# Side-chain substitutions in a minibinder against a gamma-glutamylcyclotransferase family protein

The target was a bacterial protein of the gamma-glutamylcyclotransferase family. Its site combined helices and loops, with aromatic and aliphatic side chains lying among charged ones.

Target sequence: MMETRARVFVYGTLRAGEPNHYLLHHHDLVARARTEAAFELVSLGAFPAMIAGGATAVVGEVYEIDPVTLAALDRLEGHPRFYQRAAIRLEDGDEVLAYLLSPEQARGRTRIPSGDWTDADRHKEDWR

The binder was a 64-residue minibinder with two helices.

Starting sequence: SPSLEERIVFVRRAITHLEGMEYDLEKHPEKFSKLSKKEQDELKKLVRKGIDILEKLLKILEAQ

Predicted complex (target, then binder):
């Protein structure tokens, strides 16, 4: 049985308009969402990482995907050797899957206090 | 410095970026309207070559 669907929360380069969104192009957006305010978002340079154990609500998108796409996301993210896929809670109480790094993996990385990798106030560029 | 696993993820994301560009060159050429048809065709060839090189590099990294 390969038809079990999962909901995944994406917050970085998999979001609509971001470079890796191609992996999700056959799937409809379920919702734009925020996590509960229990995380931290950091930059790894070319892509971000969400870490459990902070006070930030991370901004992202939810997609409902099939097992083939979930396997492709696991491969892209290096799960479980780099990012770890885990259930997380959105601010509306829904549980979804997301890819996380540990606090140790994120040590010394630049924080993104807004919780939003694609910050709309940046005018499509980082002016800060 | 980046771990082997971080380097692997970086390479996979780079491949995915190029695969998305290859898709857009085929399905949405209007996104590349500043390029002539000849330039778009050359870009397609270069993108495919880049993917092939990165896949070989990735294979070496993953063999660890």
């Amino acid at each position: 049985m390969m038809e079990t669907r999962a909901r995944v929360f994406v917050y970085g380069t998999l979001r609509a308009g971001e470079p890796n969104h191609y992996l999700l192009h056959h799937h409809d957006l379920v919702a734009r969402a925020r996590t509960e305010a229990a995380f931290e978002l950091v930059s790894l340079g070319a892509f971000p990482a969400m870490i459990a154990g902070g006070a930030t609500a991370v901004v992202g998108e939810v997609y409902e995907i099939d097992p083939v796409t979930l396997a492709a996301l696991d491969r892209l993210e290096g799960h479980p050797r780099f990012y770890q896929r885990a259930a997380i809670r959105l601010e509306d109480g829904d549980e979804v899957l997301a890819y996380l790094l540990s606090p140790e993996q994120a040590r010394g990385r630049t924080r993104i206090p807004s919780g939003d990798w694609t910050d709309a106030d940046r005018h499509k560029e980082d002016w800060r | 410095s980046p771990s082997l696993e971080e380097r692997i993820v970086f390479v996979r994301r780079a491949i995915t970026h190029l695969e998305g560009m290859e898709y857009d060159l085929e399905k949405h050429p209007e996104k590349f309207s500043k390029l002539s048809k000849k330039e778009q065709d050359e870009l397609k060839k270069l993108v495919r070559k880049g993917i092939d090189i990165l896949e070989k590099l990735l294979k070496i990294l993953e063999a660890q």

Helix 1 supplied most of the interface. Its early turns met target F47, R81, F82 and R109, its middle met T13, N20, L23 and R75 through E77, and its later turns met P19, Y22 and H25. Helix 2 reached target R75.

All structures and effects on binding here are a prediction model's estimates, presumably reasonable but never measured. Each design was built on the best one so far, called the reference, and compared with it. Substitutions always name binder residues.

## 1. R12Y

In helix 1, binder R12 lay against target R75 and L76 and hydrogen-bonded to the backbone of R75, despite their like charges. The model indicated that R12Y greatly weakened the interface, and the starting design remained the reference.

The variant could not be placed reliably on the target. Tyrosine probably could not reproduce the hydrogen bond made by arginine's long, flexible side chain.

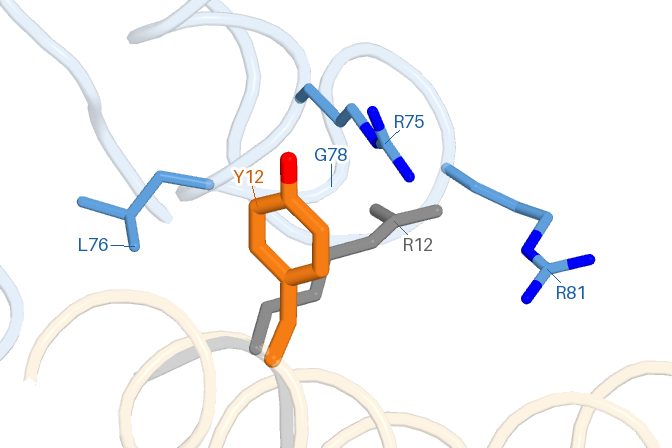
R12Y beside target R75, L76, G78 and R81, with the old side chain gray, the new one orange and target residues blue. The close-ups each come from a single predicted structure, whose polar contacts are dashed; some don't hold up in repeat predictions, and the text doesn't count them.

## 2. M21I

Binder M21, in helix 1, had no consistent contact with the target. Predicted affinity after M21I stood above that of the reference, and this design became the new reference.

Isoleucine made no lasting contact either, so the contacts did not explain the gain. An effect on the binder's own packing was one possibility.

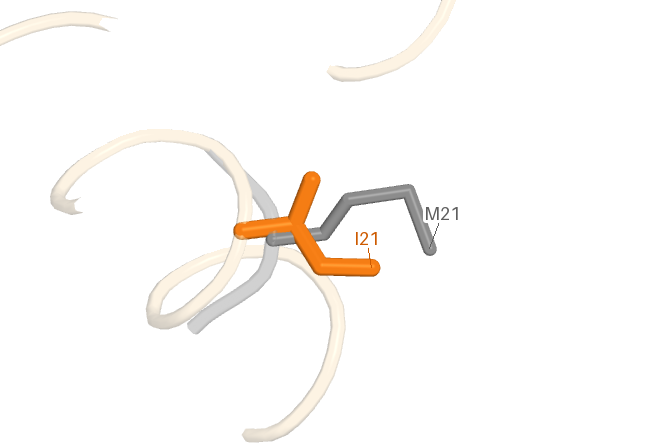
M21I, with no target residue near enough to be drawn.

## 3. E62D

Binder E62 formed a salt bridge from helix 2 to target R75. After E62D, the binder was predicted to hold the target more loosely than the reference did, so glutamate stayed.

D62 had no stable contact with the target. Aspartate keeps the charge but is one methylene shorter, which apparently left the arginine out of reach.

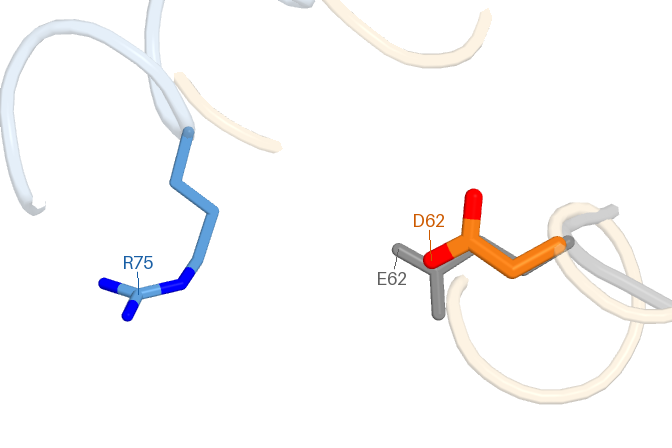
E62D with target R75.

## 4. V9I

Binder V9, in helix 1, nestled against target F47, E77 and F82. The V9I change hurt predicted binding and was dropped.

Isoleucine touched the same residues. Its extra carbon found no new partner and may have crowded a space that valine already filled.

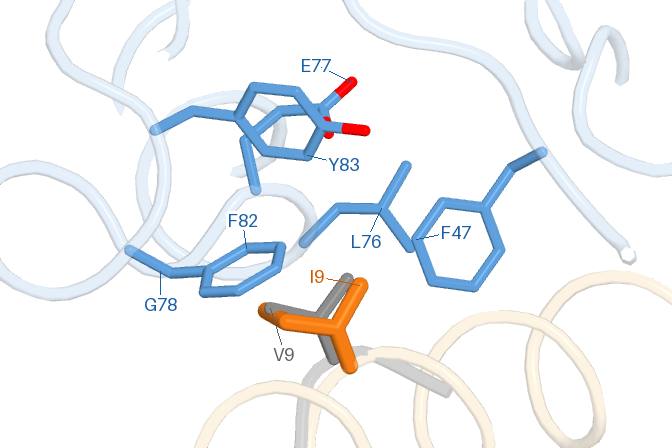
V9I among target F47, E77, F82 and their neighbours.

## 5. E5S

Near the start of helix 1, binder E5 rested on target R81 and F82 and formed a salt bridge with R81. With E5S, the binder ended up binding worse in the model, and the reference was unchanged.

Serine still touched both residues, and binder T16 gained contact with target L76, but the salt bridge was gone. Losing that charge pair was the likely cost.

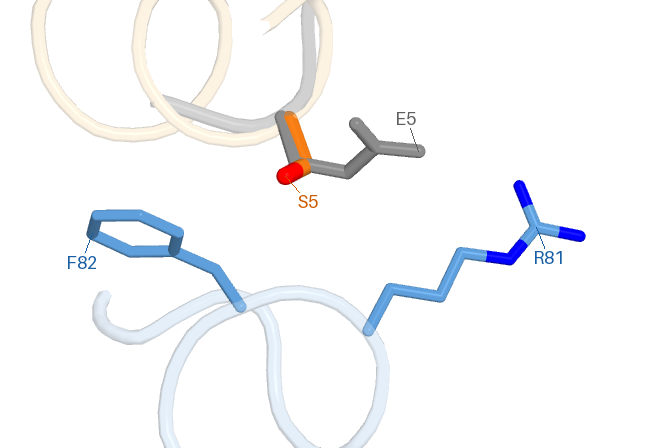
E5S with target R81 and F82.

## 6. S3M/E6F

Binder S3, in a loop, only grazed target F82. Binder E6, in helix 1, leaned on that ring and formed a salt bridge with target R109. The S3M/E6F change seemed to hurt modelled binding and was not kept.

M3 made no persistent contact, while F6 lay against target F47 and F82. The added aromatic contact may not have repaid the lost salt bridge, although neither substitution was tested alone.

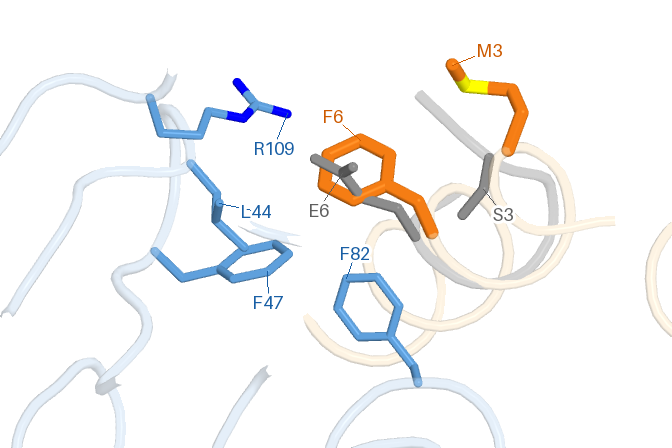
S3M/E6F with target L44, F47, F82 and R109.

## 7. H17R/E19D

Further along helix 1, binder H17 touched target P19, and binder E19 touched target Y22. According to the model, H17R/E19D weakened the interface, and both original residues stayed.

R17 and D19 kept the same partners, so the contacts offered no clear explanation, and the loss could not be assigned to either substitution.

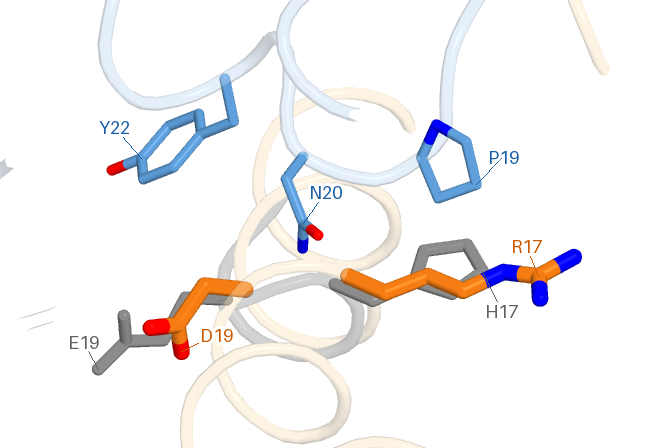
H17R/E19D with target P19, N20 and Y22.

## 8. E6D/T16M

Binder E6 paired with target R109 and touched F82, while binder T16, midway along helix 1, sat against target N20 and L23. Computed affinity after E6D/T16M stood far below that of the reference, and the pair was discarded.

No dependable bound arrangement emerged. Aspartate may have been too short for the salt bridge, or methionine too long for the space around position 16, but this design could not separate the two effects.

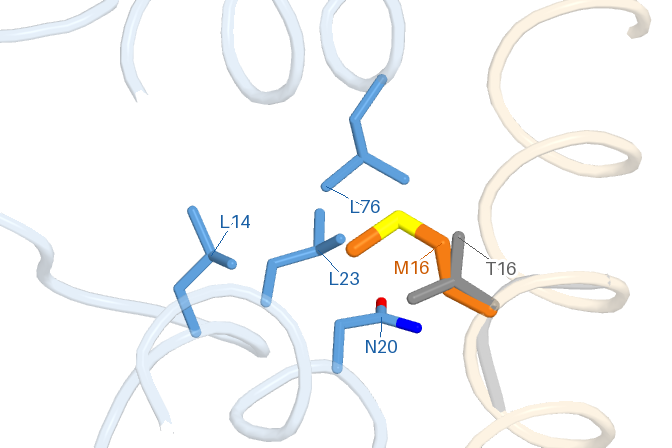
T16M, with the variant laid onto the earlier design's pose, beside target L14, N20, L23 and L76.

## 9. R12W

Tryptophan replaced binder R12, which touched target L76 and hydrogen-bonded to the backbone of target R75. After R12W, the binder was expected to hold on far more loosely than the reference, so arginine stayed.

The model could not settle on how this variant docked. Tryptophan has a hydrogen-bond donor but, like tyrosine, carries it on a rigid ring, probably in an unsuitable position.

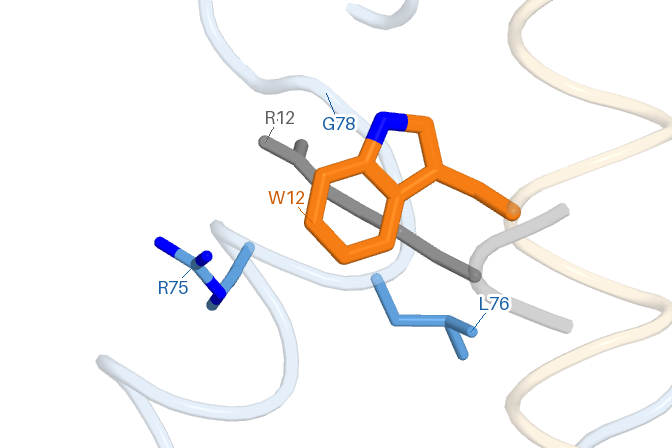
R12W with target R75, L76 and G78.

## 10. E6M

Binder E6, the partner of target F82 and R109, was here substituted alone. The E6M change hurt computed binding and was not carried forward.

Methionine spread over target L44, F47 and F82, and binder T16 picked up target L76, but the salt bridge to target R109 disappeared. The charge pair therefore appeared to be worth more than the broader hydrophobic contact.

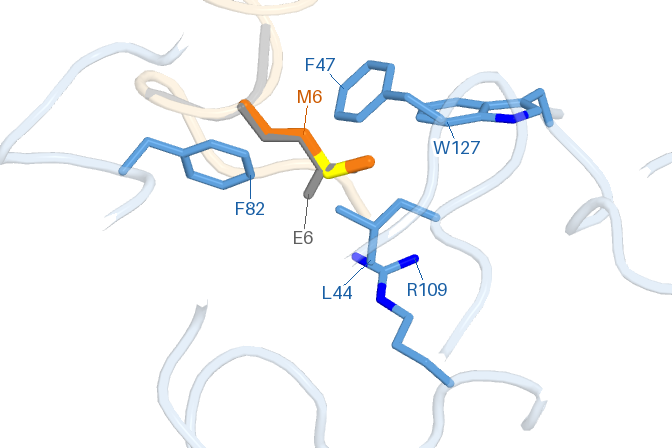
E6M with target L44, F47, F82, R109 and W127.

## 11. R12V/G20K

Binder R12 engaged target R75 and L76, whereas binder G20, also in helix 1, only brushed target Y22. With R12V/G20K, the binder ended up with far worse predicted binding, and the reference stood.

Its placement was too uncertain for contacts to be read. Valine has no side-chain donor, and the earlier results at position 12 suggested that losing arginine was enough to account for the drop. The effect of G20K remained unknown.

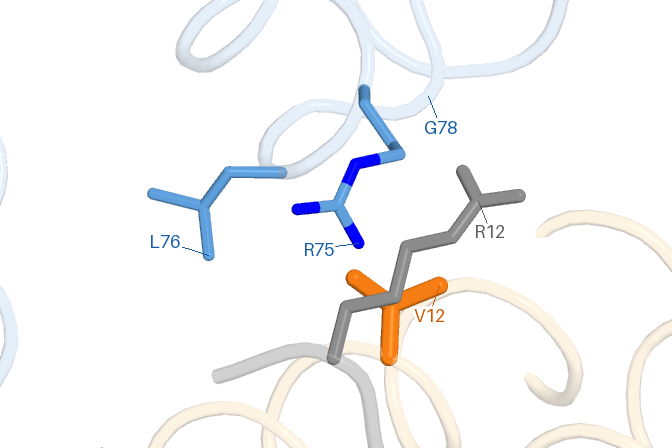
R12V with target R75, L76 and G78.

## 12. R12S

Serine, small and polar, replaced binder R12 against target R75 and L76. In the prediction, R12S seemed to hurt binding severely, and it was set aside.

S12 still touched target L76 but lost both the packing and the backbone hydrogen bond with target R75. Excess bulk thus could not be the whole explanation at this position, and arginine's reach probably mattered.

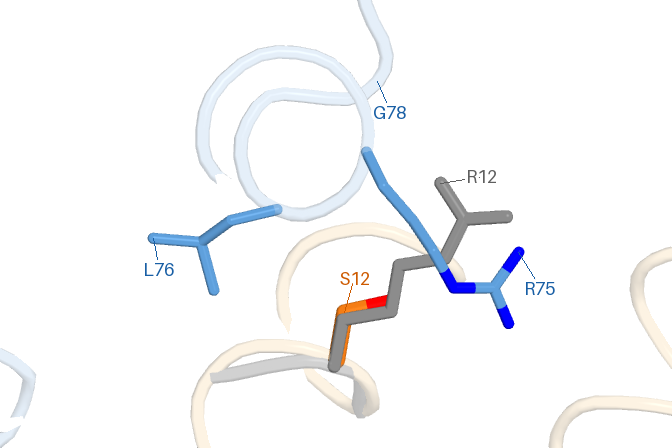
R12S with target R75, L76 and G78.

## 13. E6W/L58K

Binder E6 contacted target F82 and R109, and binder L58, in helix 2, made only glancing contact with target R75. The model indicated a much weaker interface for E6W/L58K, and neither substitution was kept.

No trustworthy complex was obtained. Tryptophan could not form the salt bridge, and lysine may have been repelled by target R75 or disturbed the binder's own packing. Either substitution, or both, could have been responsible.

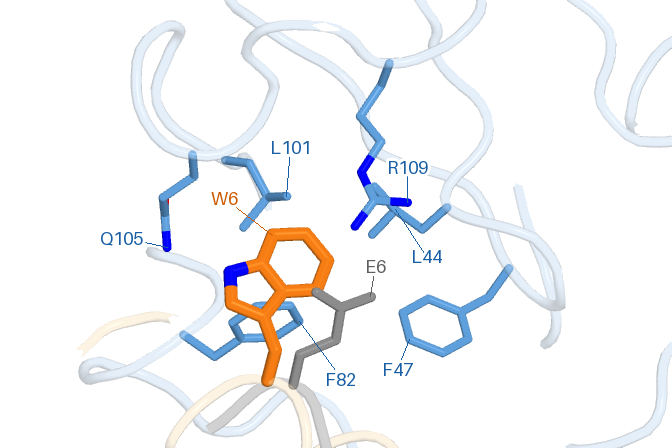
E6W with target L44, F47, F82, R109 and nearby residues.

## 14. F10A/T16V

In helix 1, binder F10 lay against target A46 and F47, and binder T16 against target N20 and L23. Predicted affinity after F10A/T16V stood above that of the reference. Both substitutions joined M21I in the new reference.

A10 retained only target F47, while V16 kept threonine's partners and added target L76. Valine resembles threonine in shape but has a methyl in place of the hydroxyl, which plausibly suited the two leucines. Alanine may have relieved crowding or steadied the helix. Neither could be credited alone.

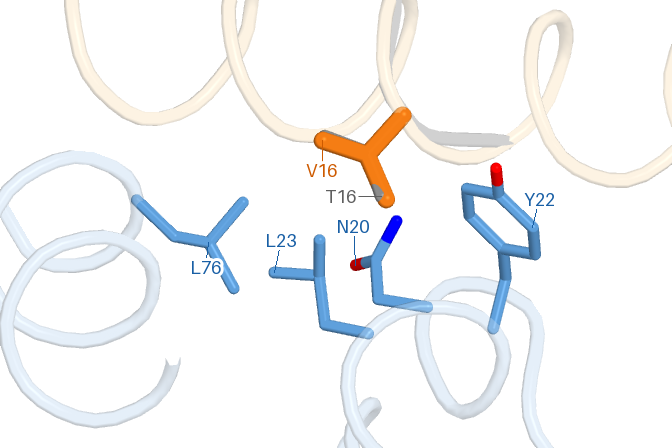
T16V with target N20, Y22, L23 and L76.

## 15. R12L

In the new reference, binder R12 still met target R75 and L76. After R12L, the modelled binder held the target far more loosely than the reference did, and arginine was retained.

The variant had no well-defined position on the target. Leucine could imitate the aliphatic part of arginine but not its polar tip, which again suggested a need for the backbone hydrogen bond.

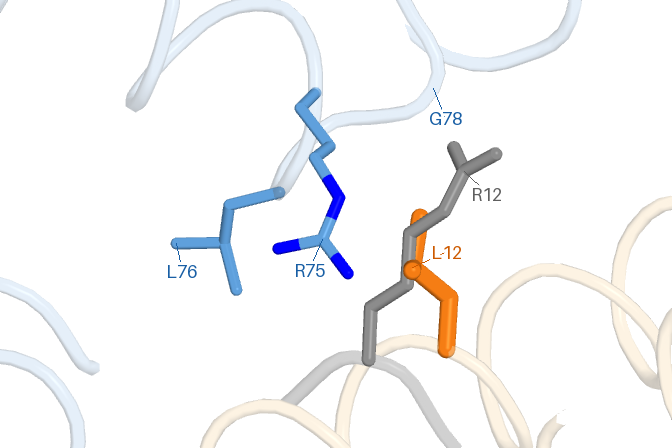
R12L with target R75, L76 and G78.

## 16. E19V

Binder E19 rested against target Y22 without forming a salt bridge. The E19V change hurt predicted binding badly and was rejected.

The binder adopted a different pose, in which V19 touched target R109, previously the partner of binder E6. Glutamate may have helped to favor the original orientation, although its modest contact did not explain so large an effect.

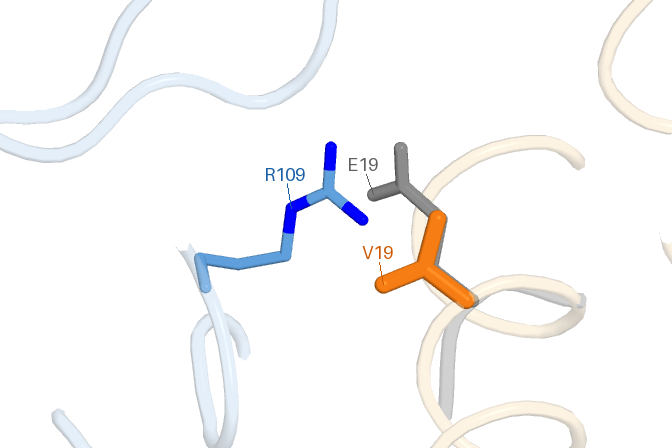
E19V, with the old binder laid onto the new pose, beside target R109.

## 17. E5Y/R12Q

Binder E5 paired with target R81 and touched F82, while binder R12 bonded to the backbone of target R75 and touched L76. With E5Y/R12Q, the binder ended up binding far worse in the model, and the reference was unchanged.

The docking was unreliable. Tyrosine removed the charge needed for the salt bridge, and glutamine, though a donor, is shorter than arginine. Both positions had already been sensitive, so their shares of the loss were unclear.

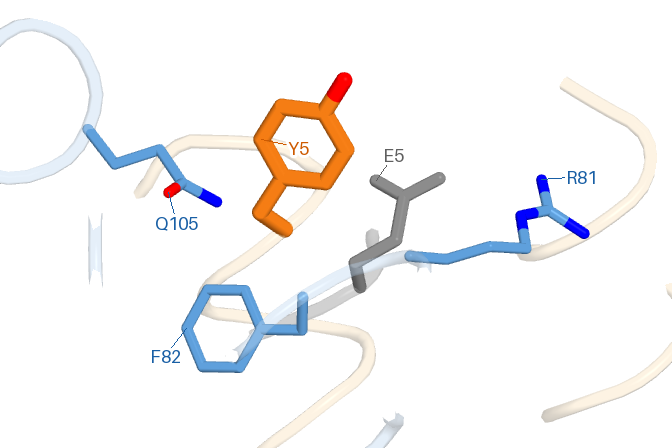
E5Y with target R81, F82 and Q105.

## 18. E6Q

Glutamine, a neutral residue of nearly the same shape, replaced binder E6 beside target F82 and R109. The E6Q change seemed to hurt computed binding, so glutamate stayed.

Q6 hydrogen-bonded to target R109 and the backbone of target L44, and lay against target F47 and F82. These contacts apparently did not make up for the salt bridge. With size nearly constant, this was the clearest sign that charge mattered here.

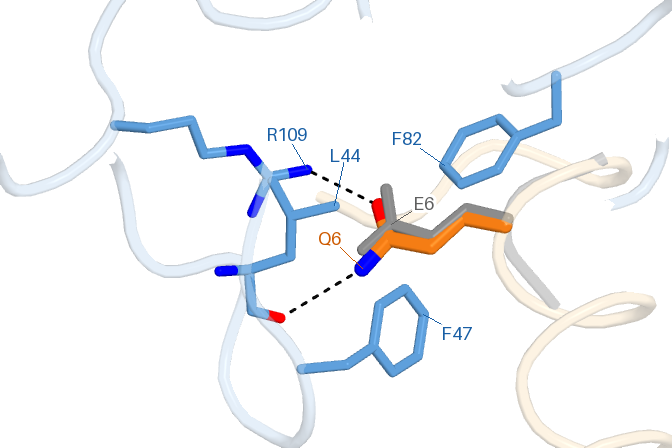
E6Q with target L44, F47, F82 and R109.

## 19. R13K

Binder R13, in helix 1, formed a salt bridge with target E77, a hydrogen bond with target T13 and a backbone hydrogen bond with target N20. It also pressed against target N20, F47 and L76. The model indicated that R13K strengthened the interface, and this design became the reference.

Lysine preserved all of these interactions, so the contacts did not account for the gain. Its smaller charged tip may have fitted the surroundings more easily.

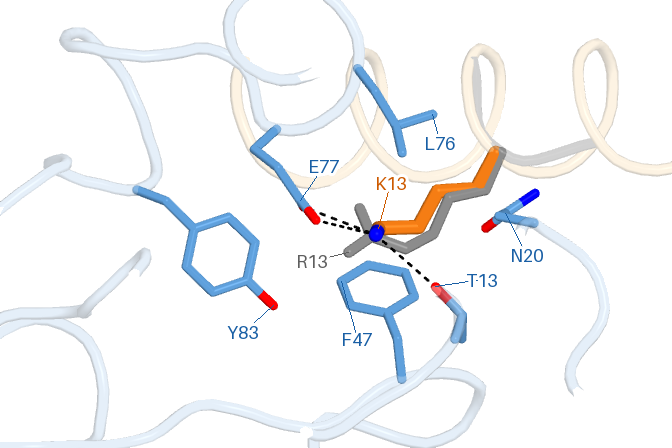
R13K with target T13, N20, F47, L76, E77 and Y83.

## The resulting design and what the target wanted

The best design overall carried F10A/R13K/T16V/M21I. It was predicted to bind far better than the starting design, and its interface was modelled with confidence.

Final sequence: SPSLEERIVAVRKAIVHLEGIEYDLEKHPEKFSKLSKKEQDELKKLVRKGIDILEKLLKILEAQ

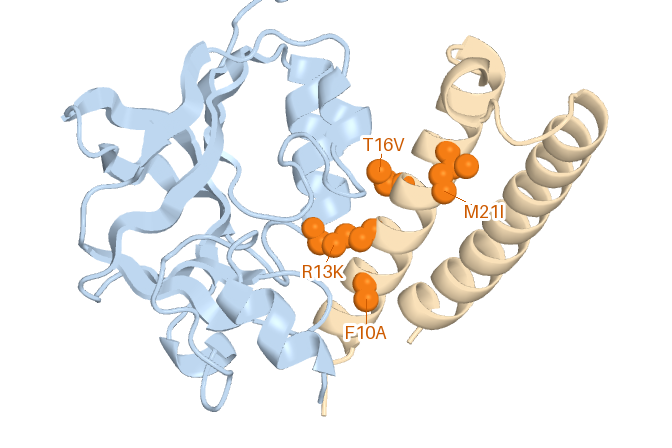
The whole final complex, with the target pale blue, the binder pale orange and the side chains that differ from the start as orange spheres.

The predictions favored a binder whose first helix carried the interface, with charges matched to the target's. Binder glutamates at positions 5, 6 and 62 paired with target R81, R109 and R75, respectively. Binder position 13 faced target E77, and lysine was preferred there over arginine. Binder position 12 called for arginine despite the nearby positive charge, probably because it could reach the backbone of target R75.

Between these polar anchors, the predictions favored compact nonpolar side chains. Valine was preferred to isoleucine at binder position 9, against target F47 and F82, and binder A10 and V16 were favored as a pair. Binder H17, E19 and Y23 covered target P19, Y22 and H25, while binder I21 helped without steady target contact.

The changes to avoid, by these predictions, were replacing binder R12, shortening E62, putting valine at position 19, and giving up the charge of E5 or E6, even when the replacement touched more of the target.